The target is an EfeO-type cupredoxin-like domain-containing protein from Aquificota.

Target sequence: MKKVILLLVSFFIVFSCTKTDKPADKVVEIKVSKNGYEPDVIHLKKGQVVLFKITALDEGIGDDYTEKYYGHCFYILPPYDVMVENIKKGETKEAKVKMIYPGKFLFTCPYCSGIFPTKGEIIVH

Starting nanobody, numbered sequentially along the chain: EVQLVESGGGLVRAGGSLRLSCAASLRGLSPSSLVFGWFRQDPGKEREFVAAIDLPNSLTSYPDSVKGRFTISKDNARNAVYLQMNNLKPEDTAVYYCAVVVFIRPTRERYTYWGQGTQVTVSS

Predicted complex (target, then binder):
């Protein structure tokens, strides 16, 4: 069966303006665990270049029987559409994002939905 | 296979309301999460984010341009979302697109699908 979705435009293409090589204006440190994100509400200003540093405090999603752990995720919903995944216990991963859209934008671990309360919001003023 | 169908567009006077619908067919999929979004675009302009909702938690995201006027919500009975648009202004005139990002556990696959769009026209 042909995939009708072959011609879908990636969210990444539509939102490439949020990527930048410029130095960060602000560092935002986030801890993630089975209890969610800390902080889970982040206030930023339009135009800031922000370096998000996400540190996992525990194993995240995995299979205890096989001892395979895929870690936590940090996904900012569209229009930012930024994914940082496979953040394992004790690991810090980063994403640099230019905050060009004012508003309220969710972030979540989309593979943890219904299991952990890993959700938060970014408010861009 | 995922297919999206938008409906509910049309012509309305400034100050009026419309309700857009987006229904997803997720035949053969058991997603860990769905993120539905509405976007809008006039010819020759960039596509603009309007609203998003993360399922199953009904957490919502809006830009300032529609805050307080537009509400995204889910249909509890099926994979569908609505965009309630109140106090419409001529600048809200656009083709409105539904999109869904489908997340699959445990393979950790992510797929994005777009609808065909529905026209919204707001007259003065």
């Amino acid at each position: 069966m042909k995939k009708v979705i072959l011609l879908l435009v990636s969210f990444f293409i539509v939102f490439s303006c949020t990527k930048t090589d410029k130095p960060a204006d602000k560092v935002v440190e986030i801890k993630v665990s089975k209890n969610g994100y800390e902080p889970d509400v982040i206030h930023l200003k339009k135009g800031q270049v922000v370096l998000f540093k996400i540190t996992a405090l525990d194993e995240g999603i995995g299979d205890d029987y096989t001892e395979k752990y895929y870690g936590h995720c940090f996904y900012i919903l569209p229009p930012y559409d930024v994914m940082v995944e496979n953040i394992k216990k004790g690991e810090t991963k980063e994403a640099k994002v230019k905050m060009i859209y004012p508003g309220k934008f969710l972030f979540t671990c989309p593979y943890c939905s219904g299991i952990f309360p890993t959700k938060g919001e970014i408010i861009v003023h | 296979e995922v297919q999206l169908v938008e409906s509910g567009g049309g012509l309305v006077r400034a100050g009026g309301s419309l309700r857009l619908s987006c229904a997803a067919s997720l035949r053969g999929l058991s997603p860990s999460s769905l993120v539905f979004g509405w976007f809008r675009q006039d010819p020759g302009k960039e596509r603009e984010f309007v609203a998003a909702i993360d399922l199953p938690n009904s957490l919502t995201s809006y830009p300032d341009s529609v805050k307080g006027r537009f509400t995204i919500s889910k249909d509890n009975a099926r994979n569908a979302v609505y965009l309630q648009m109140n106090n419409l202004k001529p600048e809200d005139t656009a083709v409105y697109y539904c999109a869904v990002v489908v997340f699959i556990r445990p393979t950790r696959e992510r797929y994005t699908y777009w609808g065909q769009g529905t026209q919204v026209t707001v007259s003065s």

All structures and binding outcomes described here are predictions drawn from modelled interfaces, and none has been measured.

The Ser33Glu variant's predicted affinity stays level with that of the starting design, which remains the baseline. In the binder's CDR1, Ser33 rests against target Pro110. Glutamate keeps that contact and reaches target Ser113, to which it hydrogen-bonds. Elsewhere, binder Ser61 and Arg108 lose their hydrogen bonds to the target's Leu106 backbone and Asn86, respectively, which may offset the gain.

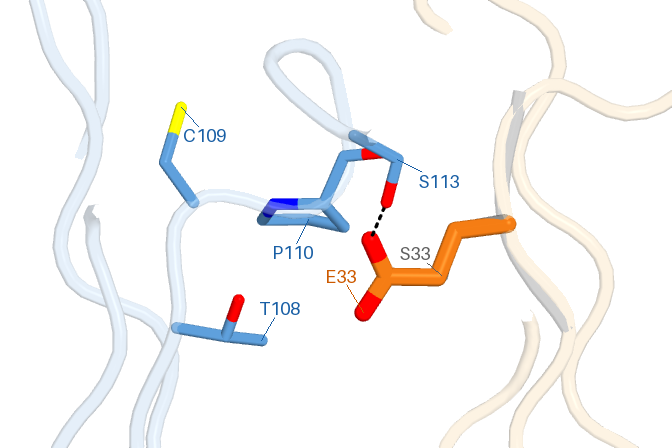
Ser33Glu is shown with the old side chain in gray, the new one in orange, and target Thr108, Cys109, Pro110 and Ser113 in blue. Here and below, any dashes link polar atoms that lie close in one sampled model; the text follows the consensus of the predictions, so the two can differ.

With Tyr113Thr, the binder is predicted to hold the target about as tightly, and the baseline stands. This CDR3 tyrosine lies against Ile5 and Leu8 near the target's N-terminus, whereas the smaller threonine finds no lasting partner. That an aromatic contact can be lost at no evident cost suggests that it contributes little.

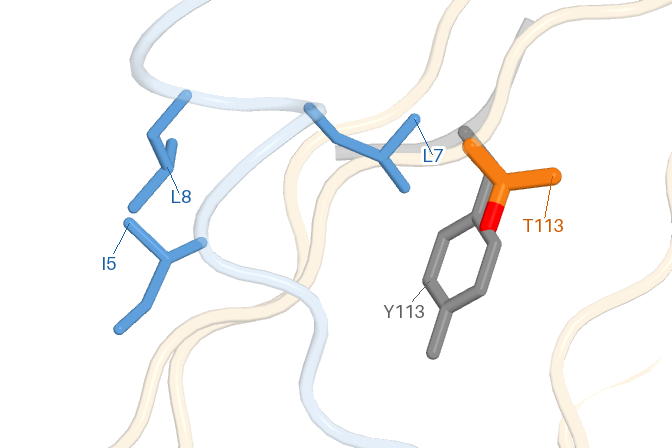
Tyr113Thr is shown with target Ile5, Leu7 and Leu8.

For predicted binding, Ile104Ser is neutral and is not retained. Both isoleucine and serine at this CDR3 position only graze target Tyr111. Exchanging a hydrophobic side chain for a small polar one probably matters little where so little of it meets the target.

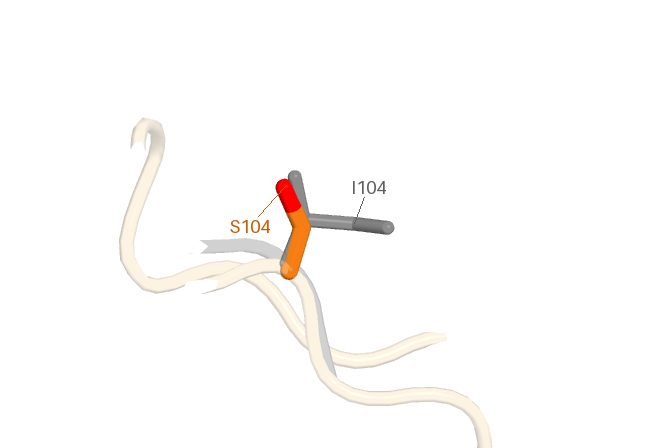
Ile104Ser is shown with no target residue close enough to be drawn.

With Arg110Leu in place, the binder underperforms the baseline in the predictions, so arginine stays. Arg110 of CDR3 forms a salt bridge with target Asp81, while the uncharged leucine merely brushes target Tyr75. Nearby, binder Arg108 also loses its backbone hydrogen bond to target Tyr111. The likely cause of the decline is that an acidic target residue is deprived of its long, positively charged partner.

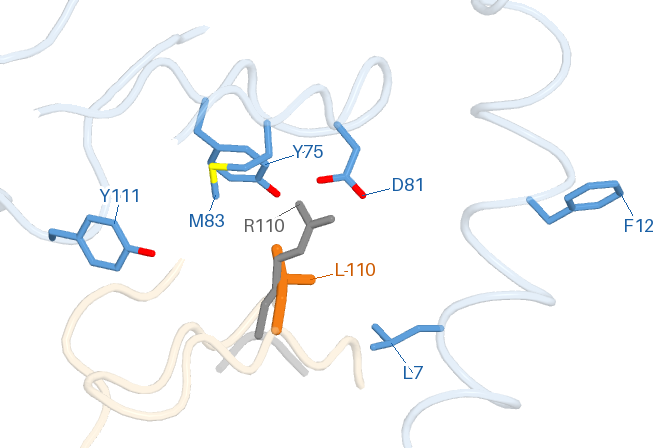
Arg110Leu is shown among target residues including Tyr75, Asp81, Met83 and Tyr111.

The Pro31Asn + Leu59Asp variant's predicted affinity rises above the baseline, and both changes are carried forward. In CDR2, Leu59 touches target Leu106 and Lys119; aspartate stays against the leucine and forms a salt bridge with the lysine. Position 31 in CDR1 has no stable target contact before or after, although replacing proline can free a loop's backbone. The hydrogen bond to the backbone of target Pro110 passes from binder Ser32 to Ser33, while binder Ser61 and Arg105 lose hydrogen bonds to the target backbone. Either the charge pair or an adjustment of CDR1 could account for the gain, and this variant cannot separate them.

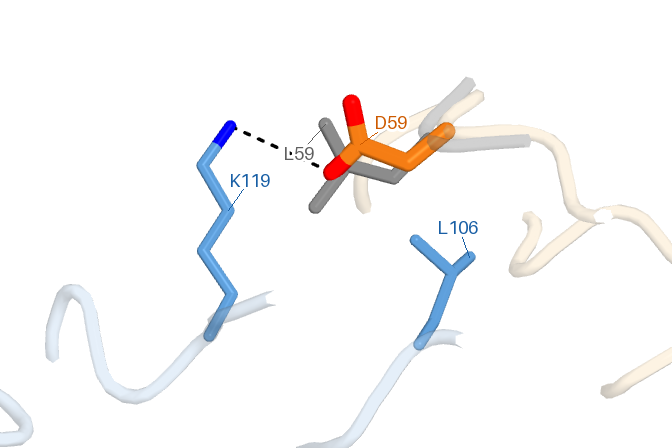
Leu59Asp is shown with target Leu106 and Lys119.

With Asp54Leu, the modelled binder appears to bind more tightly and becomes the baseline. Asp54 in CDR2 sits at the edge of contact with target Leu77, Leu106, Thr108 and Ser113, none of which offers a complementary charge. Leucine settles against Thr108, and a nonpolar side chain plausibly suits this partly hydrophobic surface better than a carboxylate, which is costly to remove from water. Binder Arg105 and Arg110 also gain contacts with target Tyr111 and Tyr75, respectively, while binder Pro56 leaves target Ser113.

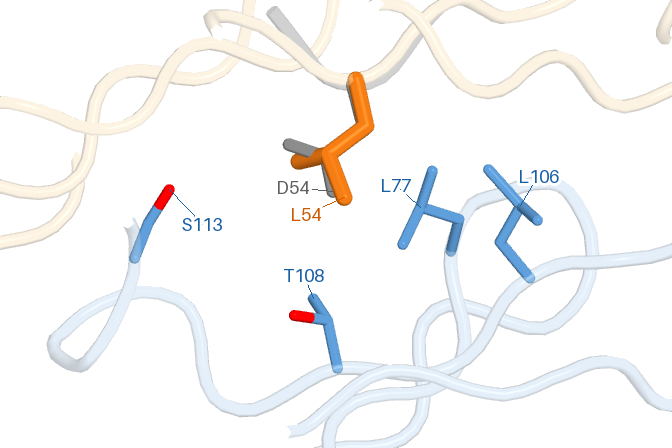
Asp54Leu is shown with target Leu77, Leu106, Thr108 and Ser113.

For predicted binding, Phe103Met is strongly detrimental, and phenylalanine is kept. This CDR3 ring nestles among target Tyr75, Met83, Pro110 and Tyr111. Methionine holds on to Tyr75 and Pro110 but loses Met83 and Tyr111, and binder Arg110 no longer lies against Tyr75. Hydrophobicity alone thus seems insufficient, probably because a slender, flexible chain cannot cover the patch as a broad aromatic ring does.

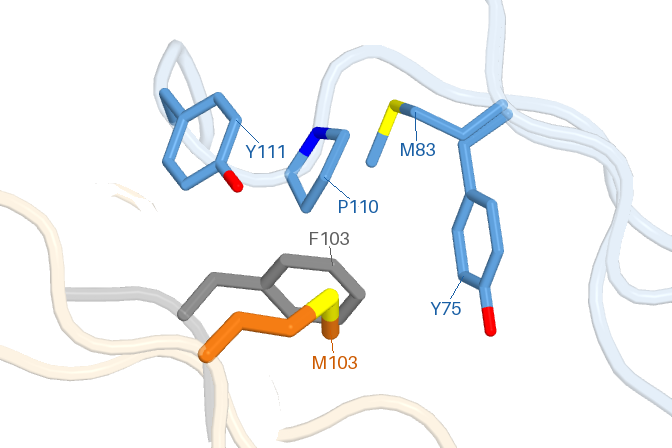
Phe103Met is shown with target Tyr75, Met83, Pro110 and Tyr111.

With Ser61Tyr in place, the binder is predicted to fall far short of the baseline, and the change is dropped. In the baseline, Ser61 of CDR2 hydrogen-bonds to the backbone of Lys104 in a target strand. Tyrosine trades this bond for contacts with target Leu106 and Lys119, and the binder shifts on the target. Binder Val101 gains a contact with target Pro78, but binder Ser33, Phe49 and Asp59 lose their packing against target Pro110, Pro78 and Leu106, respectively. The ring appears too bulky for a place where the two backbones run close together.

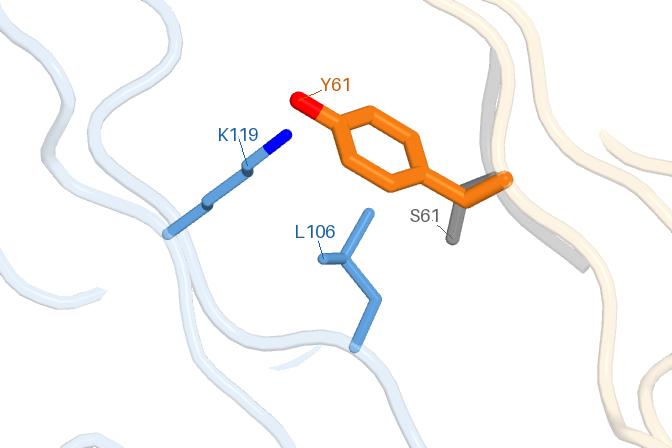
Ser61Tyr is shown with target Leu106 and Lys119, the old binder laid onto the new pose.

The Ser30Thr + Arg105Lys variant's computed affinity remains about that of the baseline, and neither change is adopted. Position 30 in CDR1 makes no persistent target contact as either residue. In CDR3, lysine leans on target Tyr111 as Arg105 does, consistent with either long, basic side chain being adequate there.

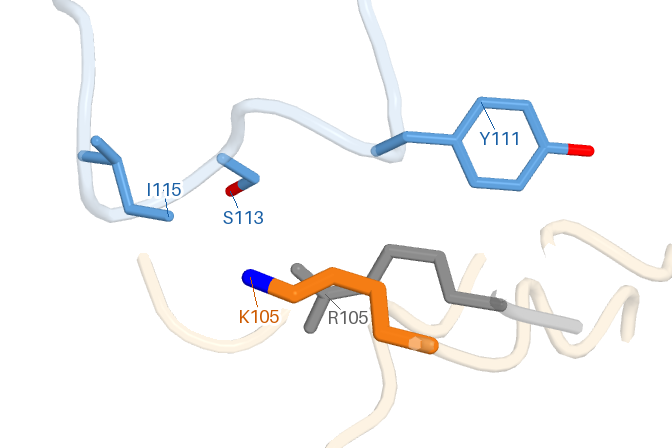
Arg105Lys is shown with target Tyr111, Ser113 and Ile115.

With Ser33Thr, the binder is expected to bind more tightly, and this variant becomes the baseline. By this stage, binder Ser33 lies against target Pro110 and hydrogen-bonds both to its backbone and to target Ser113. Threonine preserves the Pro110 interactions but gives up the bond to Ser113, so the contacts alone do not explain the improvement. Its added methyl group may fit the proline more closely or restrain the loop, while its hydroxyl, which the earlier glutamate lacks, can still donate to the backbone.

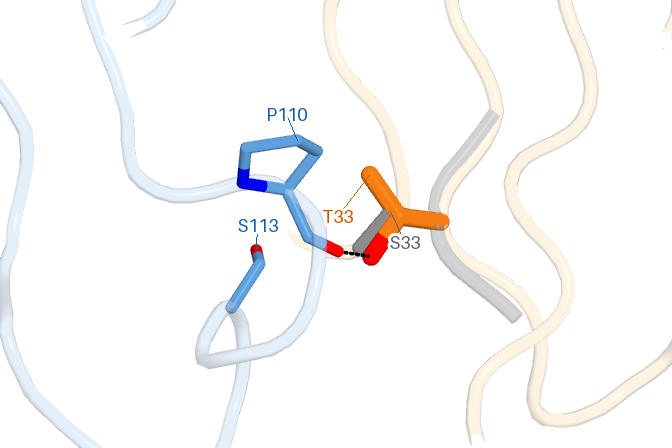
Ser33Thr is shown with target Pro110 and Ser113.

For binding as modelled, Ser32Val is neutral, and serine remains. This CDR1 residue no longer engages the target in the baseline, and valine does not engage it either. The added hydrophobic surface presumably has nothing to rest against.

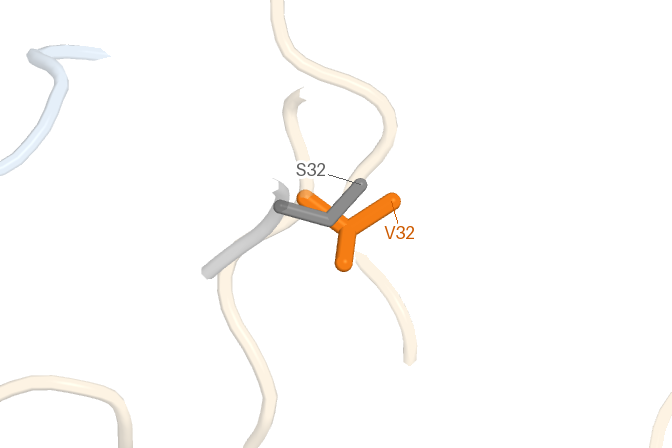
Ser32Val is shown without target residues, none being near enough to draw.

With Asn57Ile + Ile104Leu in place, the binder matches the baseline in predicted binding, and the pair is set aside. Asn57 in CDR2 only skims target Ser113 and Lys119, whereas isoleucine makes firmer contact with Lys119. At binder position 104, leucine stays as marginal to target Tyr111 as isoleucine. The extra contact with the lysine brings no evident benefit, at least in this combination.

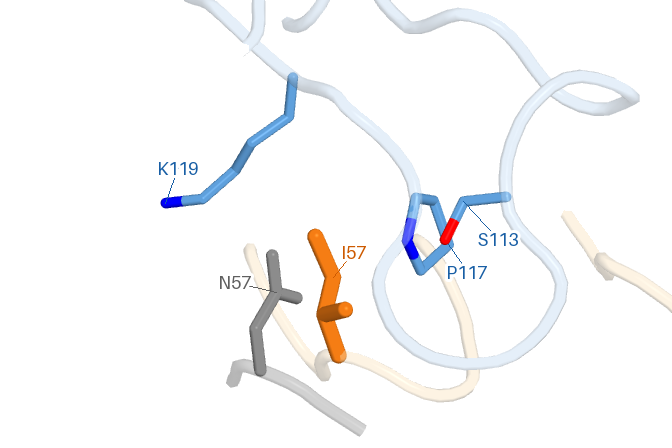
Asn57Ile is shown with target Ser113, Pro117 and Lys119.

The Asp59Leu variant's predicted affinity stays level with the baseline, which keeps its aspartate. Restoring the original leucine removes the salt bridge to target Lys119 but preserves packing against both Leu106 and Lys119, and binder Thr112 gains a contact with target Phe11. The salt bridge therefore seems dispensable in this background. This raises the possibility that Pro31Asn contributes to the earlier joint gain, although that change is not examined alone and the binder has since changed elsewhere.

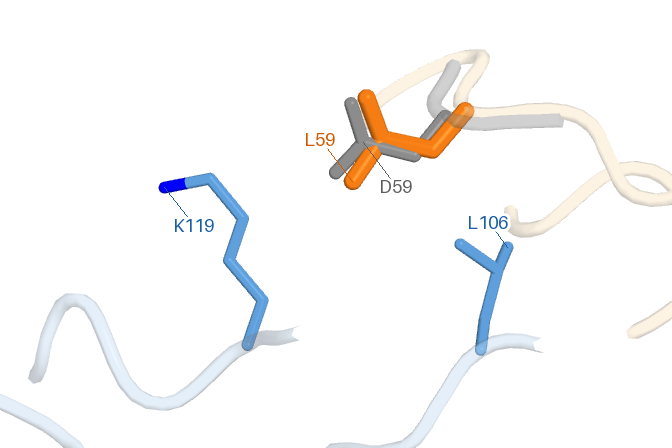
Asp59Leu is shown with target Leu106 and Lys119.

With Tyr113Asn, the modelled binder appears to bind about as tightly, leaving the baseline unchanged. Binder Tyr113 has by now no sustained contact with the target, and asparagine makes none. Together with the threonine variant, this suggests that the interface does not depend on this CDR3 side chain.

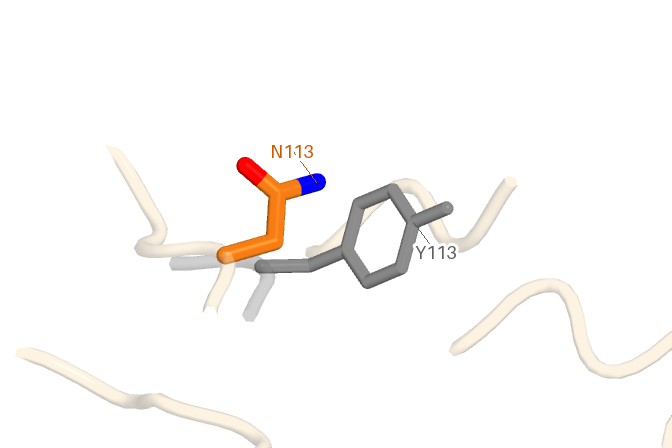
Tyr113Asn is shown with no target residue within drawing distance.

For predicted binding, Leu54Pro is detrimental, so leucine is retained. Proline exchanges the contact with target Thr108 for contacts with target Leu77 and Leu106. Binder Asp59 loses its packing against target Lys119, while binder Arg105 gains a hydrogen bond to the backbone of target Ser113. A nonpolar residue at position 54 is apparently not enough: leucine's reach to Thr108 may matter, and proline may also constrain CDR2 unfavorably.

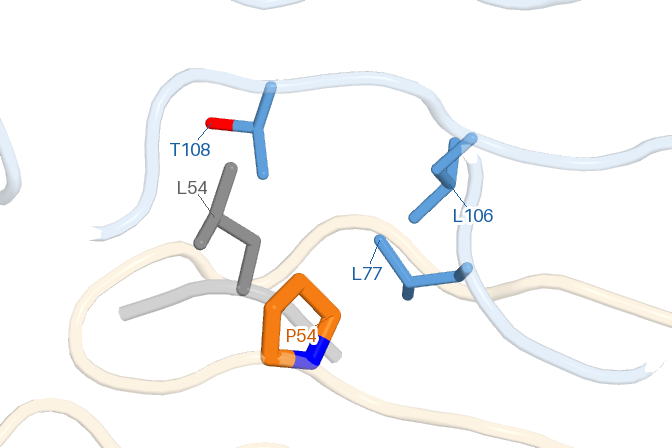
Leu54Pro is shown with target Leu77, Leu106 and Thr108.

With Leu54Val + Glu109Pro in place, the binder is predicted to underperform the baseline, and neither change is kept. Valine meets target Leu77 instead of Thr108, and proline in CDR3 loses the glancing contact of Glu109 with target Tyr111. The binder shifts and the CDR3 contacts are redistributed. Binder Pro106 meets target Tyr70 and Tyr111, and binder Thr107 meets Tyr70, while binder Arg105 leaves Tyr111 and Arg108 loses both its Tyr70 contact and its backbone hydrogen bond to Tyr111. The loss of Thr108 echoes Leu54Pro, but either change could be responsible.

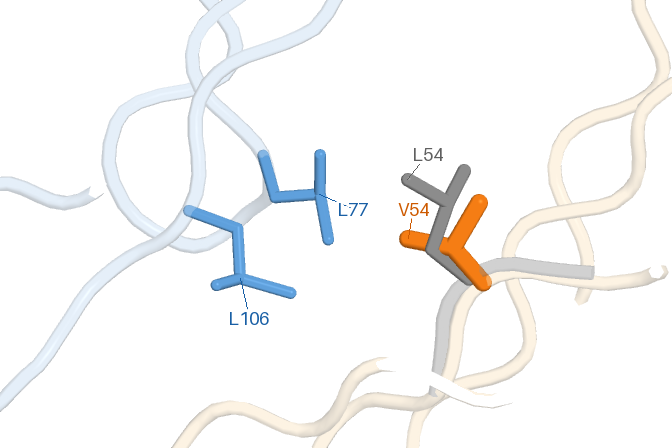
Leu54Val is shown with target Leu77 and Leu106, the old binder laid onto the new pose.

The best design overall carries Pro31Asn + Ser33Thr + Asp54Leu + Leu59Asp. It is predicted to bind far better than the starting nanobody, and its interface is modelled with confidence.

Final sequence: EVQLVESGGGLVRAGGSLRLSCAASLRGLSNSTLVFGWFRQDPGKEREFVAAILLPNSDTSYPDSVKGRFTISKDNARNAVYLQMNNLKPEDTAVYYCAVVVFIRPTRERYTYWGQGTQVTVSS

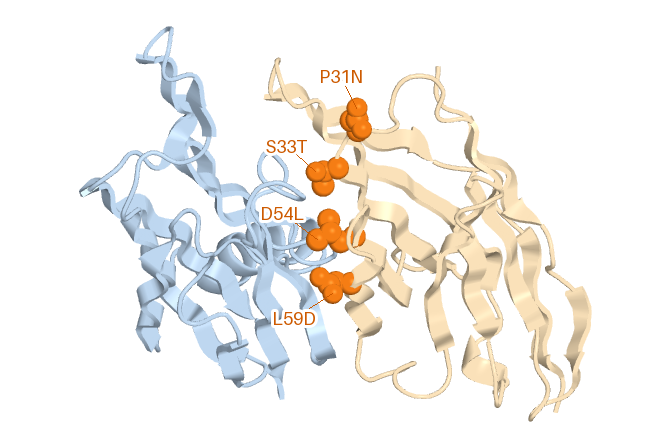
The final complex is shown with the target in pale blue, the binder in pale orange, and the side chains that differ from the start as orange spheres.

The predictions favor a binder whose CDR3 places an aromatic ring, Phe103, among target Tyr75, Met83, Pro110 and Tyr111, and a positive charge, Arg110, opposite target Asp81. Binder Arg105 and Arg108 flank these by lying against target Tyr111, with Arg108 also reaching Tyr70, and lysine appears acceptable at 105. In CDR1, threonine is preferred at 33, where it both touches target Pro110 and hydrogen-bonds to its backbone. In CDR2, the predictions favor leucine at 54, nonpolar and long enough to reach target Thr108, and a small hydrogen-bonding serine at 61, while 59 accepts aspartate or leucine. Binder Val35 and Phe49 cover target Leu77, Pro78, Pro79 and Phe105, and binder Tyr62 and Asp64 pair backbone to backbone with target Lys104 and Pro102, although no variant probes these positions.

The changes to avoid, by these predictions, are above all a bulky ring at binder position 61 and loss of the ring at 103, followed by loss of the charge at 110 and aspartate, proline or possibly valine at 54. The substitutions tried at binder positions 30, 32, 57, 104 and 113, alone or in pairs, make little predicted difference.